# Minibinder variants against the toxin CcdB

Target, CcdB from Azospirillaceae: MRHLDVCINPDAAGSPDHPVPYLLVVQGDHVEVATSRVVIPLARLHPGSPVARELTPVVEVAGERLVVMSPLIAGIPVRDIGPAVASLTERHSEIRRAIDVLTGDF

Starting 86-residue minibinder: SRFEIIEEKEDSLVVRRRMRVGGNDIDIIVEAFKNGLVIVKVDINGSKIEAHRLFPVDRPKSDEEVYDKARRVMNLLIDMFEDVFG

Co-folded model of the target and the binder:
């Protein structure tokens, strides 16, 4: 798995209504940690949900609109990350900006 | 109050909010440490997420600032879940 890969959340497998179907890999490819990855959960957007913020941008994966839940950025074991099914490299600047907002000031 | 204090430790403060939003059961625990570390534990319908944040530039300098850090992180999370699932 590589930087900005969209991976299946195994906890959501076989459950089409699970609120967090994917994990977005945000760990740089040059980071030499074999056992874990830094990810951000991608959550399903409810109809009528507020528009995207800089901290929590809205992206599209497989025709589905999802929220980048940056405040829940986490390091998790590689075994808890499913296969990559898409990439958000074209959204790189928005995702970097969300992480910058998160790590700057509260 | 948007959350409750569930534990006051020598080096940290633990706060909790439980909420049901858009049919999701969400349990949020935030532990803010005097050294600037904040641990967030979230359970969404039984799916557990743990995140760690370090704020070395804005390290709390008193028990009041530890509480304020915990409050700000918790309020951010509550607002986010209401926005995303509400």

The site centred on target Met69, Pro71 and Leu72, which met the binder's helix, while binder strands reached target His18, Pro19 and Ala74. Nothing was measured experimentally; all structures and binding effects were computational predictions.

Each trial made replacements in the parent sequence, the best binder so far.

## 1. p.Arg53Pro

Binder Arg53, in strand 5, hydrogen-bonded to the target's Pro71 backbone and touched Phe106. I'd call p.Arg53Pro neutral for predicted binding, and it was not kept. Proline made no lasting contact, suggesting that the arginine's contacts were dispensable.

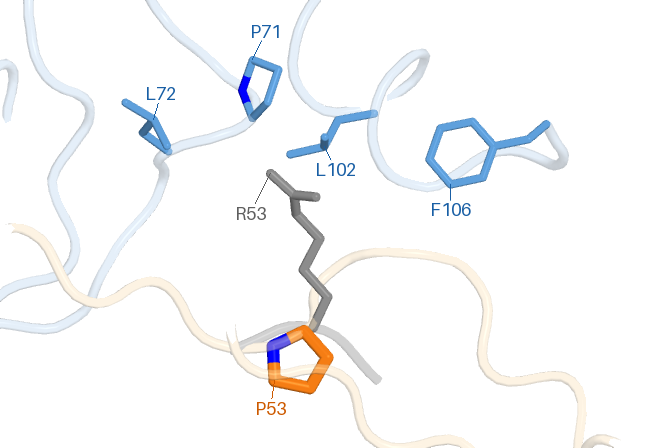
The p.Arg53Pro replacement, old side chain gray and new orange, with target Pro71, Leu72 and Phe106 in blue. Each close-up shows one of several predicted models, with close polar atoms joined by dashes; the text follows the consensus of the predictions, so the two can differ.

## 2. p.Ile49Phe + p.Arg53Met + p.Asp83Gln

Binder Ile49 grazed target Pro41 and Leu72, binder Arg53 held target Pro71, and helical Asp83 formed a salt bridge with the target's own Arg53. With these replacements, predicted binding held steady, and the parent sequence stayed. Phe49 packed against target Val20, Leu23, Pro41 and Leu72, perhaps offsetting Met53's faint contacts and Gln83's exchange of the salt bridge for a hydrogen bond.

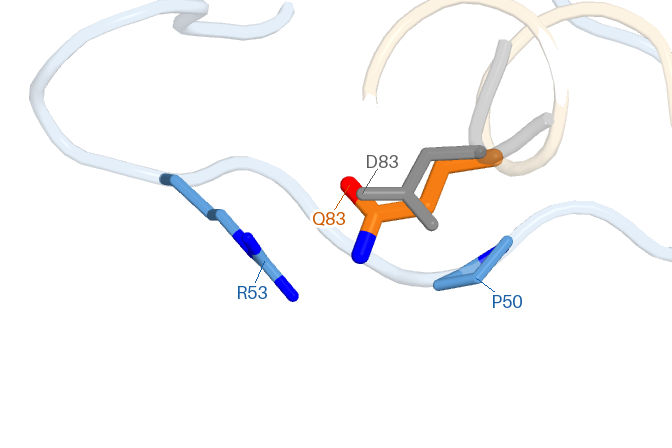
The p.Asp83Gln replacement with target Pro50 and Arg53.

## 3. p.Leu37Arg + p.Arg53Phe + p.Asp83Gln

Consider replacing binder Arg53 and Asp83, partners of target Pro71 and Arg53, along with Leu37, a strand 4 residue without stable target contact. Predicted affinity fell below that of the parent sequence. The variant could not be placed reliably, leaving the cause unclear.

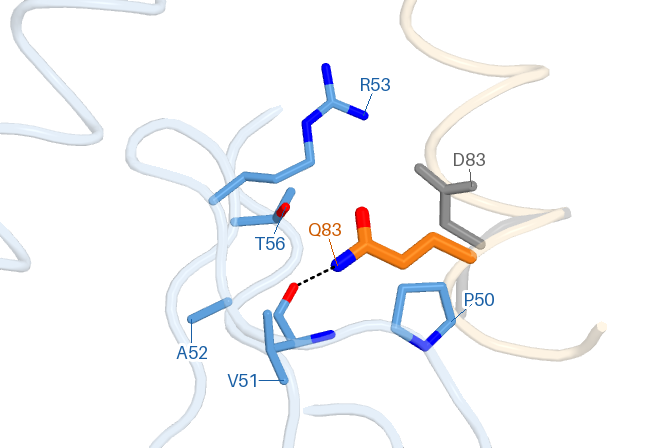
The p.Asp83Gln replacement with target Pro50, Arg53 and Thr56.

## 4. p.Asn45Glu + p.Val84Ile

Binder loop residue Asn45 brushed target Pro19, while helical Val84 met target Val67 and Ser49. The new complex was predicted to be far tighter, and both replacements were kept. Glu45 lay against target His18 and Pro19, with a backbone hydrogen bond to His18, and Ile84 reached target Met69. Binder Ile44 also bonded to His18 as Ser47 let go. Better loop anchoring and fuller hydrophobic packing may both have contributed.

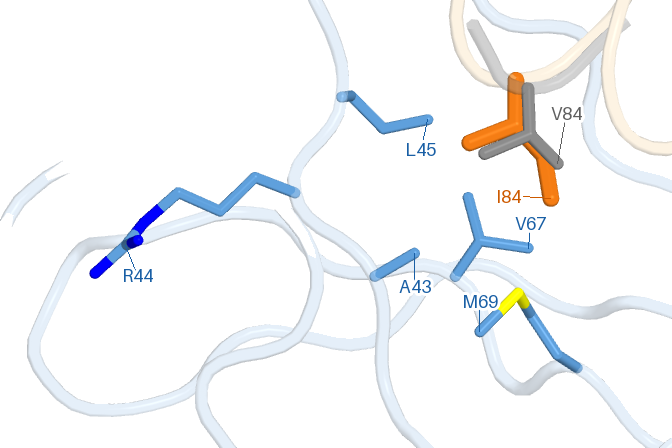
The p.Val84Ile replacement with target Val67 and Met69.

## 5. p.Phe55Gln + p.Ile84Asn

Binder Phe55, in strand 5, rested on target Phe106, and Ile84 on target Val67 and Met69. I'd call this pair a heavy loser for predicted binding. Gln55 disengaged and Asn84 retained only Val67, probably because polar amides suited these greasy surfaces poorly.

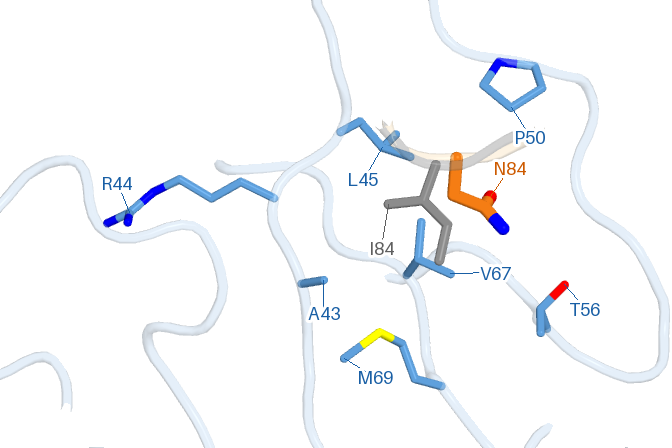
The p.Ile84Asn replacement with target Val67 and Met69.

## 6. p.Ala51Ser

Binder Ala51, in strand 5, skimmed target Pro71 through Ala74. With p.Ala51Ser, predicted binding improved, and the replacement was carried forward. Serine touched target Leu72 and hydrogen-bonded to the Ile73 backbone, apparently supplying a polar partner with little added bulk.

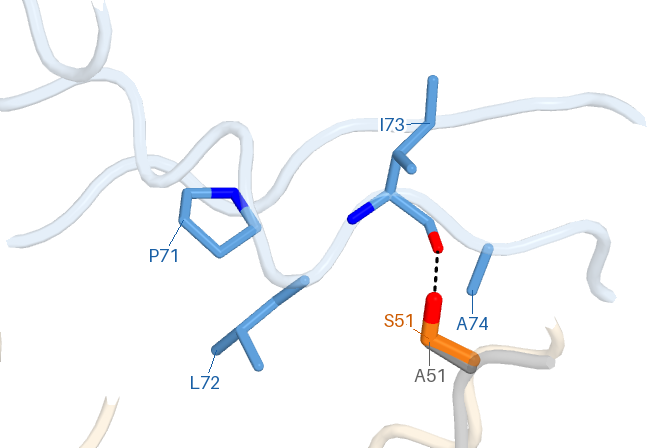
The p.Ala51Ser replacement with target Leu72 and Ile73.

## 7. p.Ile44Met + p.Phe85Ser

Consider replacing binder Ile44, in strand 4 against target His18, Pro19 and Val20, and helical Phe85, against target Pro19 and Ala43. Predicted affinity dropped sharply. No dependable binding geometry emerged, though lost hydrophobic cover around Pro19 was a plausible cause.

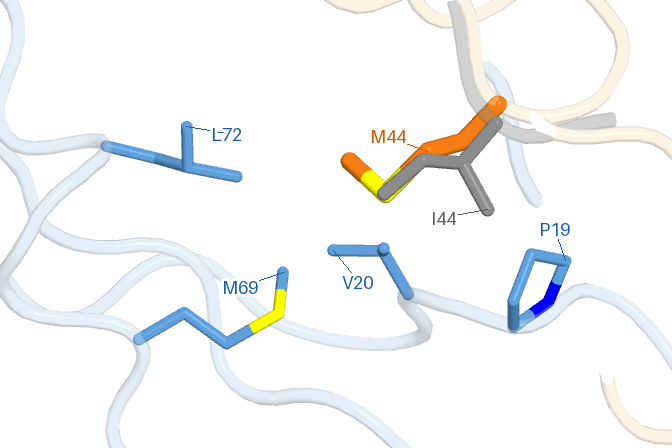
The p.Ile44Met replacement with target Pro19 and Val20.

## 8. p.Val40Leu + p.Phe55Met + p.Val73Ile

Binder Val40, in strand 4, grazed target Leu72, while Phe55 and helical Val73 met target Phe106. The modelled complex was likely tighter, and all three replacements entered the parent sequence. Leu40 brushed target Pro71, Met55 settled on target Thr103, and Ile73 had no persistent partner. These contacts did not explain the gain.

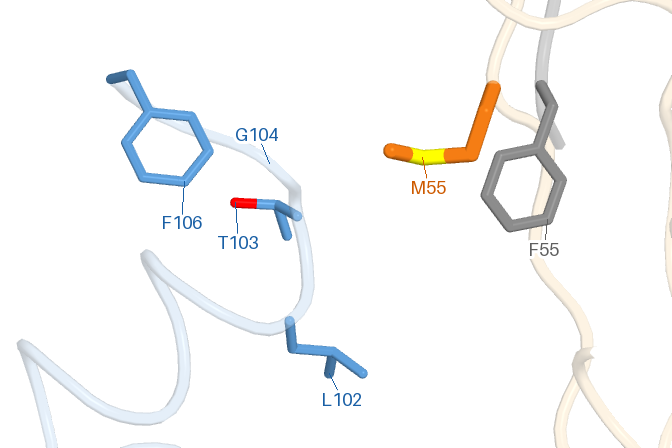
The p.Phe55Met replacement with target Thr103 and Phe106.

## 9. p.Ser47Tyr + p.Arg53Ala

In strand 5, binder Ser47 hydrogen-bonded to target Asn9, and binder Arg53 to the target's Pro71 backbone. I'd call the pair a loser for predicted binding. Tyr47 spread over target Asn9, Asp11, Val20, Leu23 and Pro41, but both bonds vanished, as did binder Lys48's bond to Asp11. The extra packing apparently could not compensate.

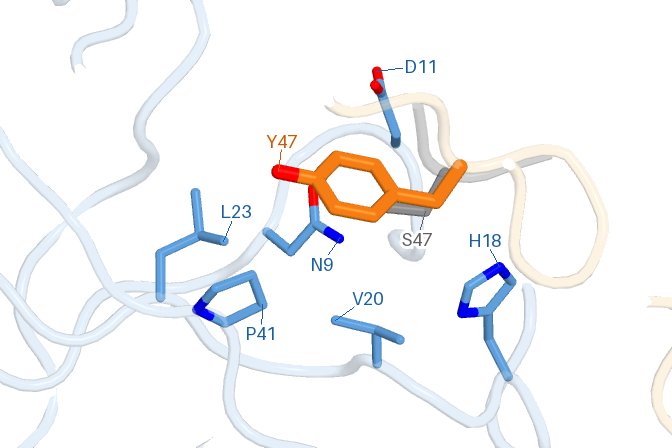
The p.Ser47Tyr replacement with target Asn9, Asp11 and Val20.

## 10. p.Met55Ile

Binder Met55 lay against target Thr103. With p.Met55Ile, predicted binding was about the same, so methionine stayed. Isoleucine lost that contact while binder Leu76 gained one with target Leu55, possibly an even trade.

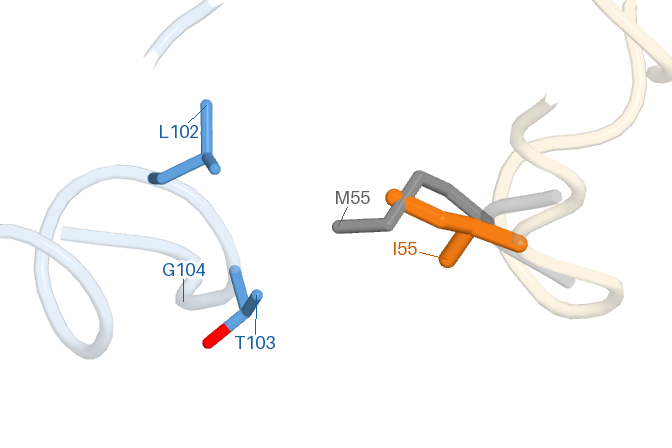
The p.Met55Ile replacement with target Leu102 and Thr103.

## 11. p.Ser51Tyr + p.Leu76Ile

Consider replacing binder Ser51, bonded to target Ile73, and helical Leu76, resting on target Pro71. Predicted affinity was greatly lowered. Tyr51 packed along target Leu72 to Ala74 and bonded to the Leu72 backbone instead, while Ile76 disengaged and binder Ile49 lost Leu72. The ring's bulk or isoleucine's branching may have disturbed the fit.

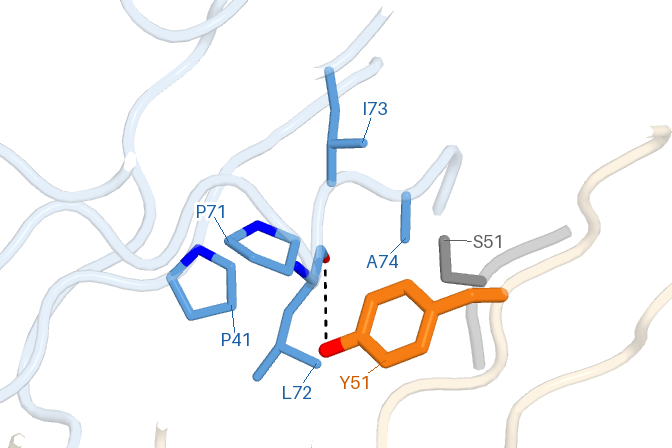
The p.Ser51Tyr replacement with target Leu72, Ile73 and Ala74.

## 12. p.Ser51Phe + p.Asp83Glu + p.Ile84Leu

Binder Ser51 engaged target Ile73, Asp83 held target Ser49 and Arg53, and Ile84 covered target Val67 and Met69. The resulting complex was predicted to be far looser. Its arrangement was uncertain, but phenylalanine lacked serine's hydroxyl, and the reshaped helix side chains may also have fitted badly.

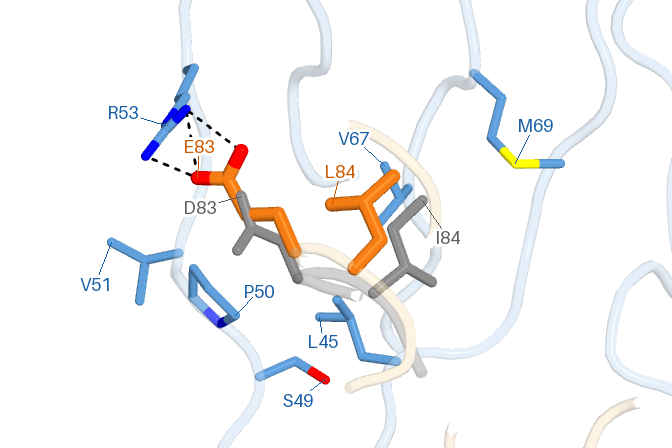
The p.Asp83Glu + p.Ile84Leu replacements with target Ser49, Arg53, Val67 and Met69.

## 13. p.Phe85Leu

Binder Phe85 spanned target Pro19 and Ala43. I'd call p.Phe85Leu a loser for predicted binding, by a wide margin. Leucine kept only Pro19, and binder Ile44 lost target Met69, suggesting that this patch needed the aromatic ring's reach.

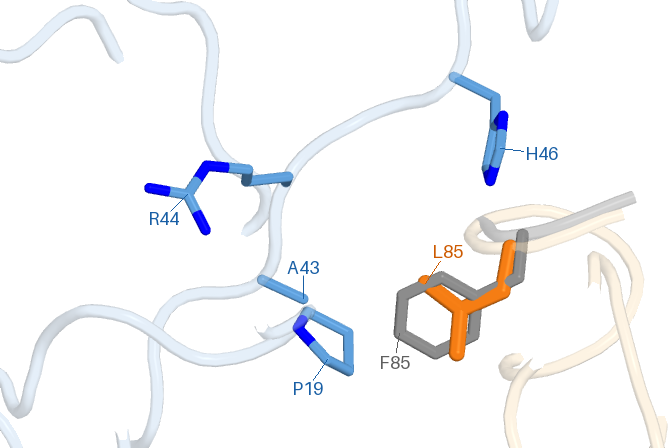
The p.Phe85Leu replacement with target Pro19 and Ala43.

## 14. p.Lys48Asn + p.Ile84Glu

Binder Lys48, in strand 5, made a backbone hydrogen bond to target Asp11, and Ile84 sat on target Val67 and Met69. With this pair, predicted binding weakened greatly. Asn48 scarcely reached Asp11, while Glu84 bonded to target Ser49 and Thr56 but left Met69. Placing a charge on a hydrophobic patch may have cost more than those bonds returned.

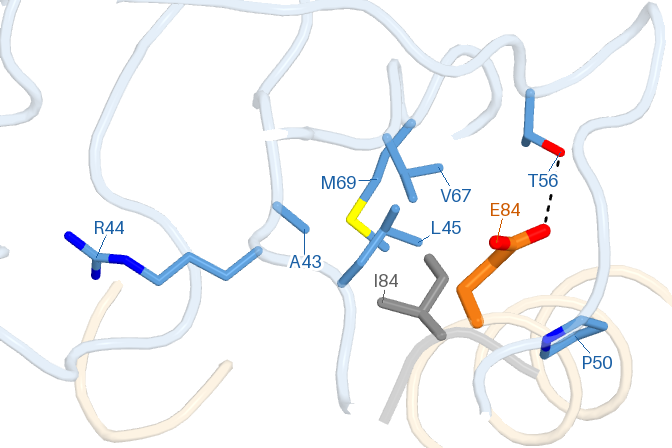
The p.Ile84Glu replacement with target Thr56, Val67 and Met69.

## 15. p.Ile44Met + p.Ser51Tyr + p.Met55Gln

Consider replacing binder Ile44, on target His18, Pro19, Val20 and Met69, together with Ser51 and Met55, partners of target Ile73 and Thr103. Predicted affinity fell steeply. Met44 traded Pro19 for target Leu72, and neither Tyr51 nor Gln55 held a contact. Any of these losses could have mattered.

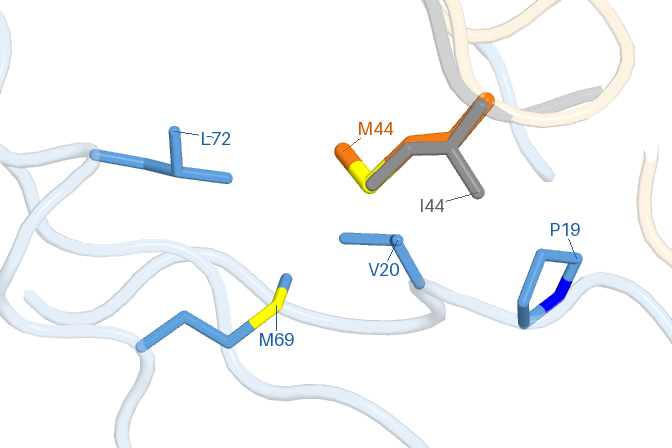
The p.Ile44Met replacement with target Pro19, Val20, Met69 and Leu72.

## 16. p.Glu45Tyr + p.Ser51Asp + p.Leu77Gly

Binder Glu45 met target His18 and Pro19, Ser51 bonded to target Ile73, and Leu77 lightly touched target Pro71 and Leu72. The complex was expected to be much looser than with the parent sequence. No trustworthy placement was found; glycine may have destabilised the helix, but the effects could not be separated.

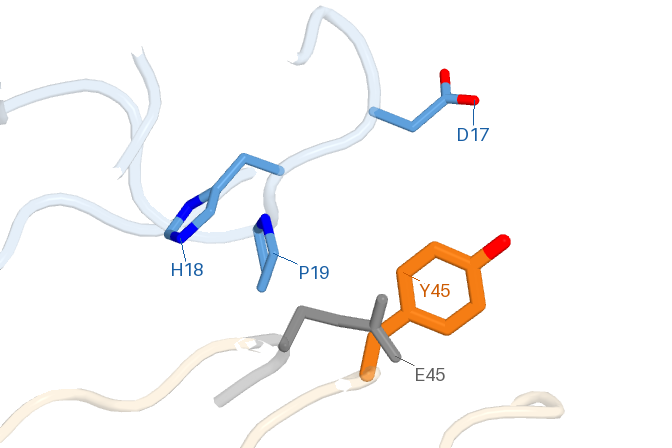
The p.Glu45Tyr replacement with target Asp17, His18 and Pro19.

## 17. p.Glu50Arg + p.Ile84Pro

Binder Glu50, in strand 5, skimmed target Ala74, and Ile84 covered target Val67 and Met69. I'd call the pair a severe loser for predicted binding. The binding mode was unresolved, although proline plausibly distorted the end of the helix.

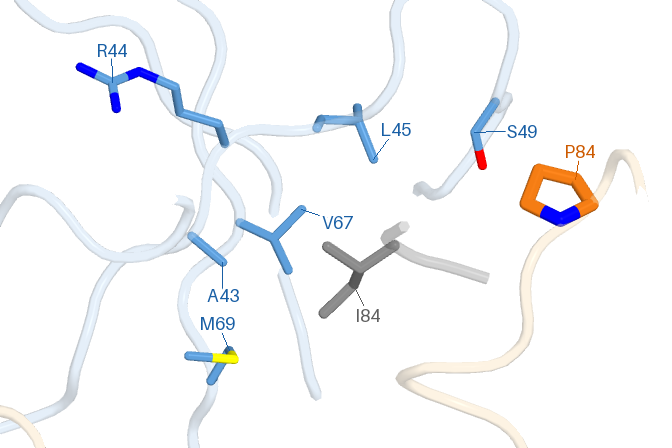
The p.Ile84Pro replacement, overlaid on the parent sequence's pose, with target Val67 and Met69.

## The best design

The trial 8 design, which no later variant displaced, was predicted to bind far better than the start. It carried p.Val40Leu + p.Asn45Glu + p.Ala51Ser + p.Phe55Met + p.Val73Ile + p.Val84Ile.

Final sequence: SRFEIIEEKEDSLVVRRRMRVGGNDIDIIVEAFKNGLVILKVDIEGSKIESHRLMPVDRPKSDEEVYDKARRIMNLLIDMFEDIFG

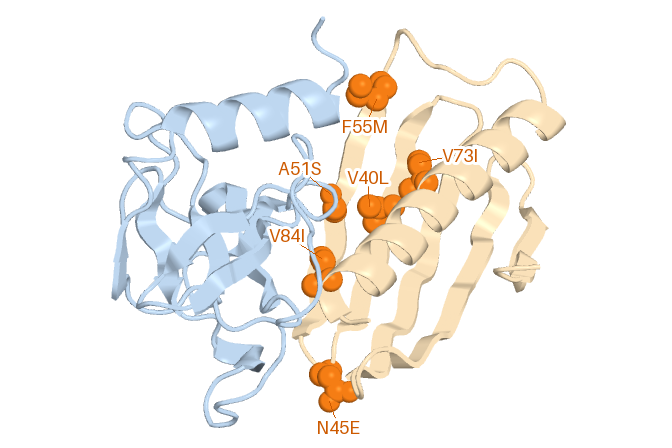
The final complex, target pale blue and binder pale orange, with side chains that differ from the start as orange spheres.

## What this target wanted

The predictions favored a hydrophobic helix face, with binder Leu76, Met80 and Phe81 over the target's Met69, Pro71 and Leu72 patch, Ile84 on target Val67 and Met69, and aromatic Phe85 across target Pro19 and Ala43. Around it they favored hydrogen bonds, from binder Ile44 and Glu45 to target His18, from Ser47 and Lys48 to target Asn9 and Asp11, and from a small hydroxyl side chain at 51 to the target's Ile73 backbone. Binder positions 53 and 55 tolerated some change.

Only the preferences for Ser51 and Phe85 rested on single replacements. With that caution, the predictions favored avoiding smaller side chains at binder position 85, bulky or charged ones at 51, methionine at 44, and polar residues or proline at 84.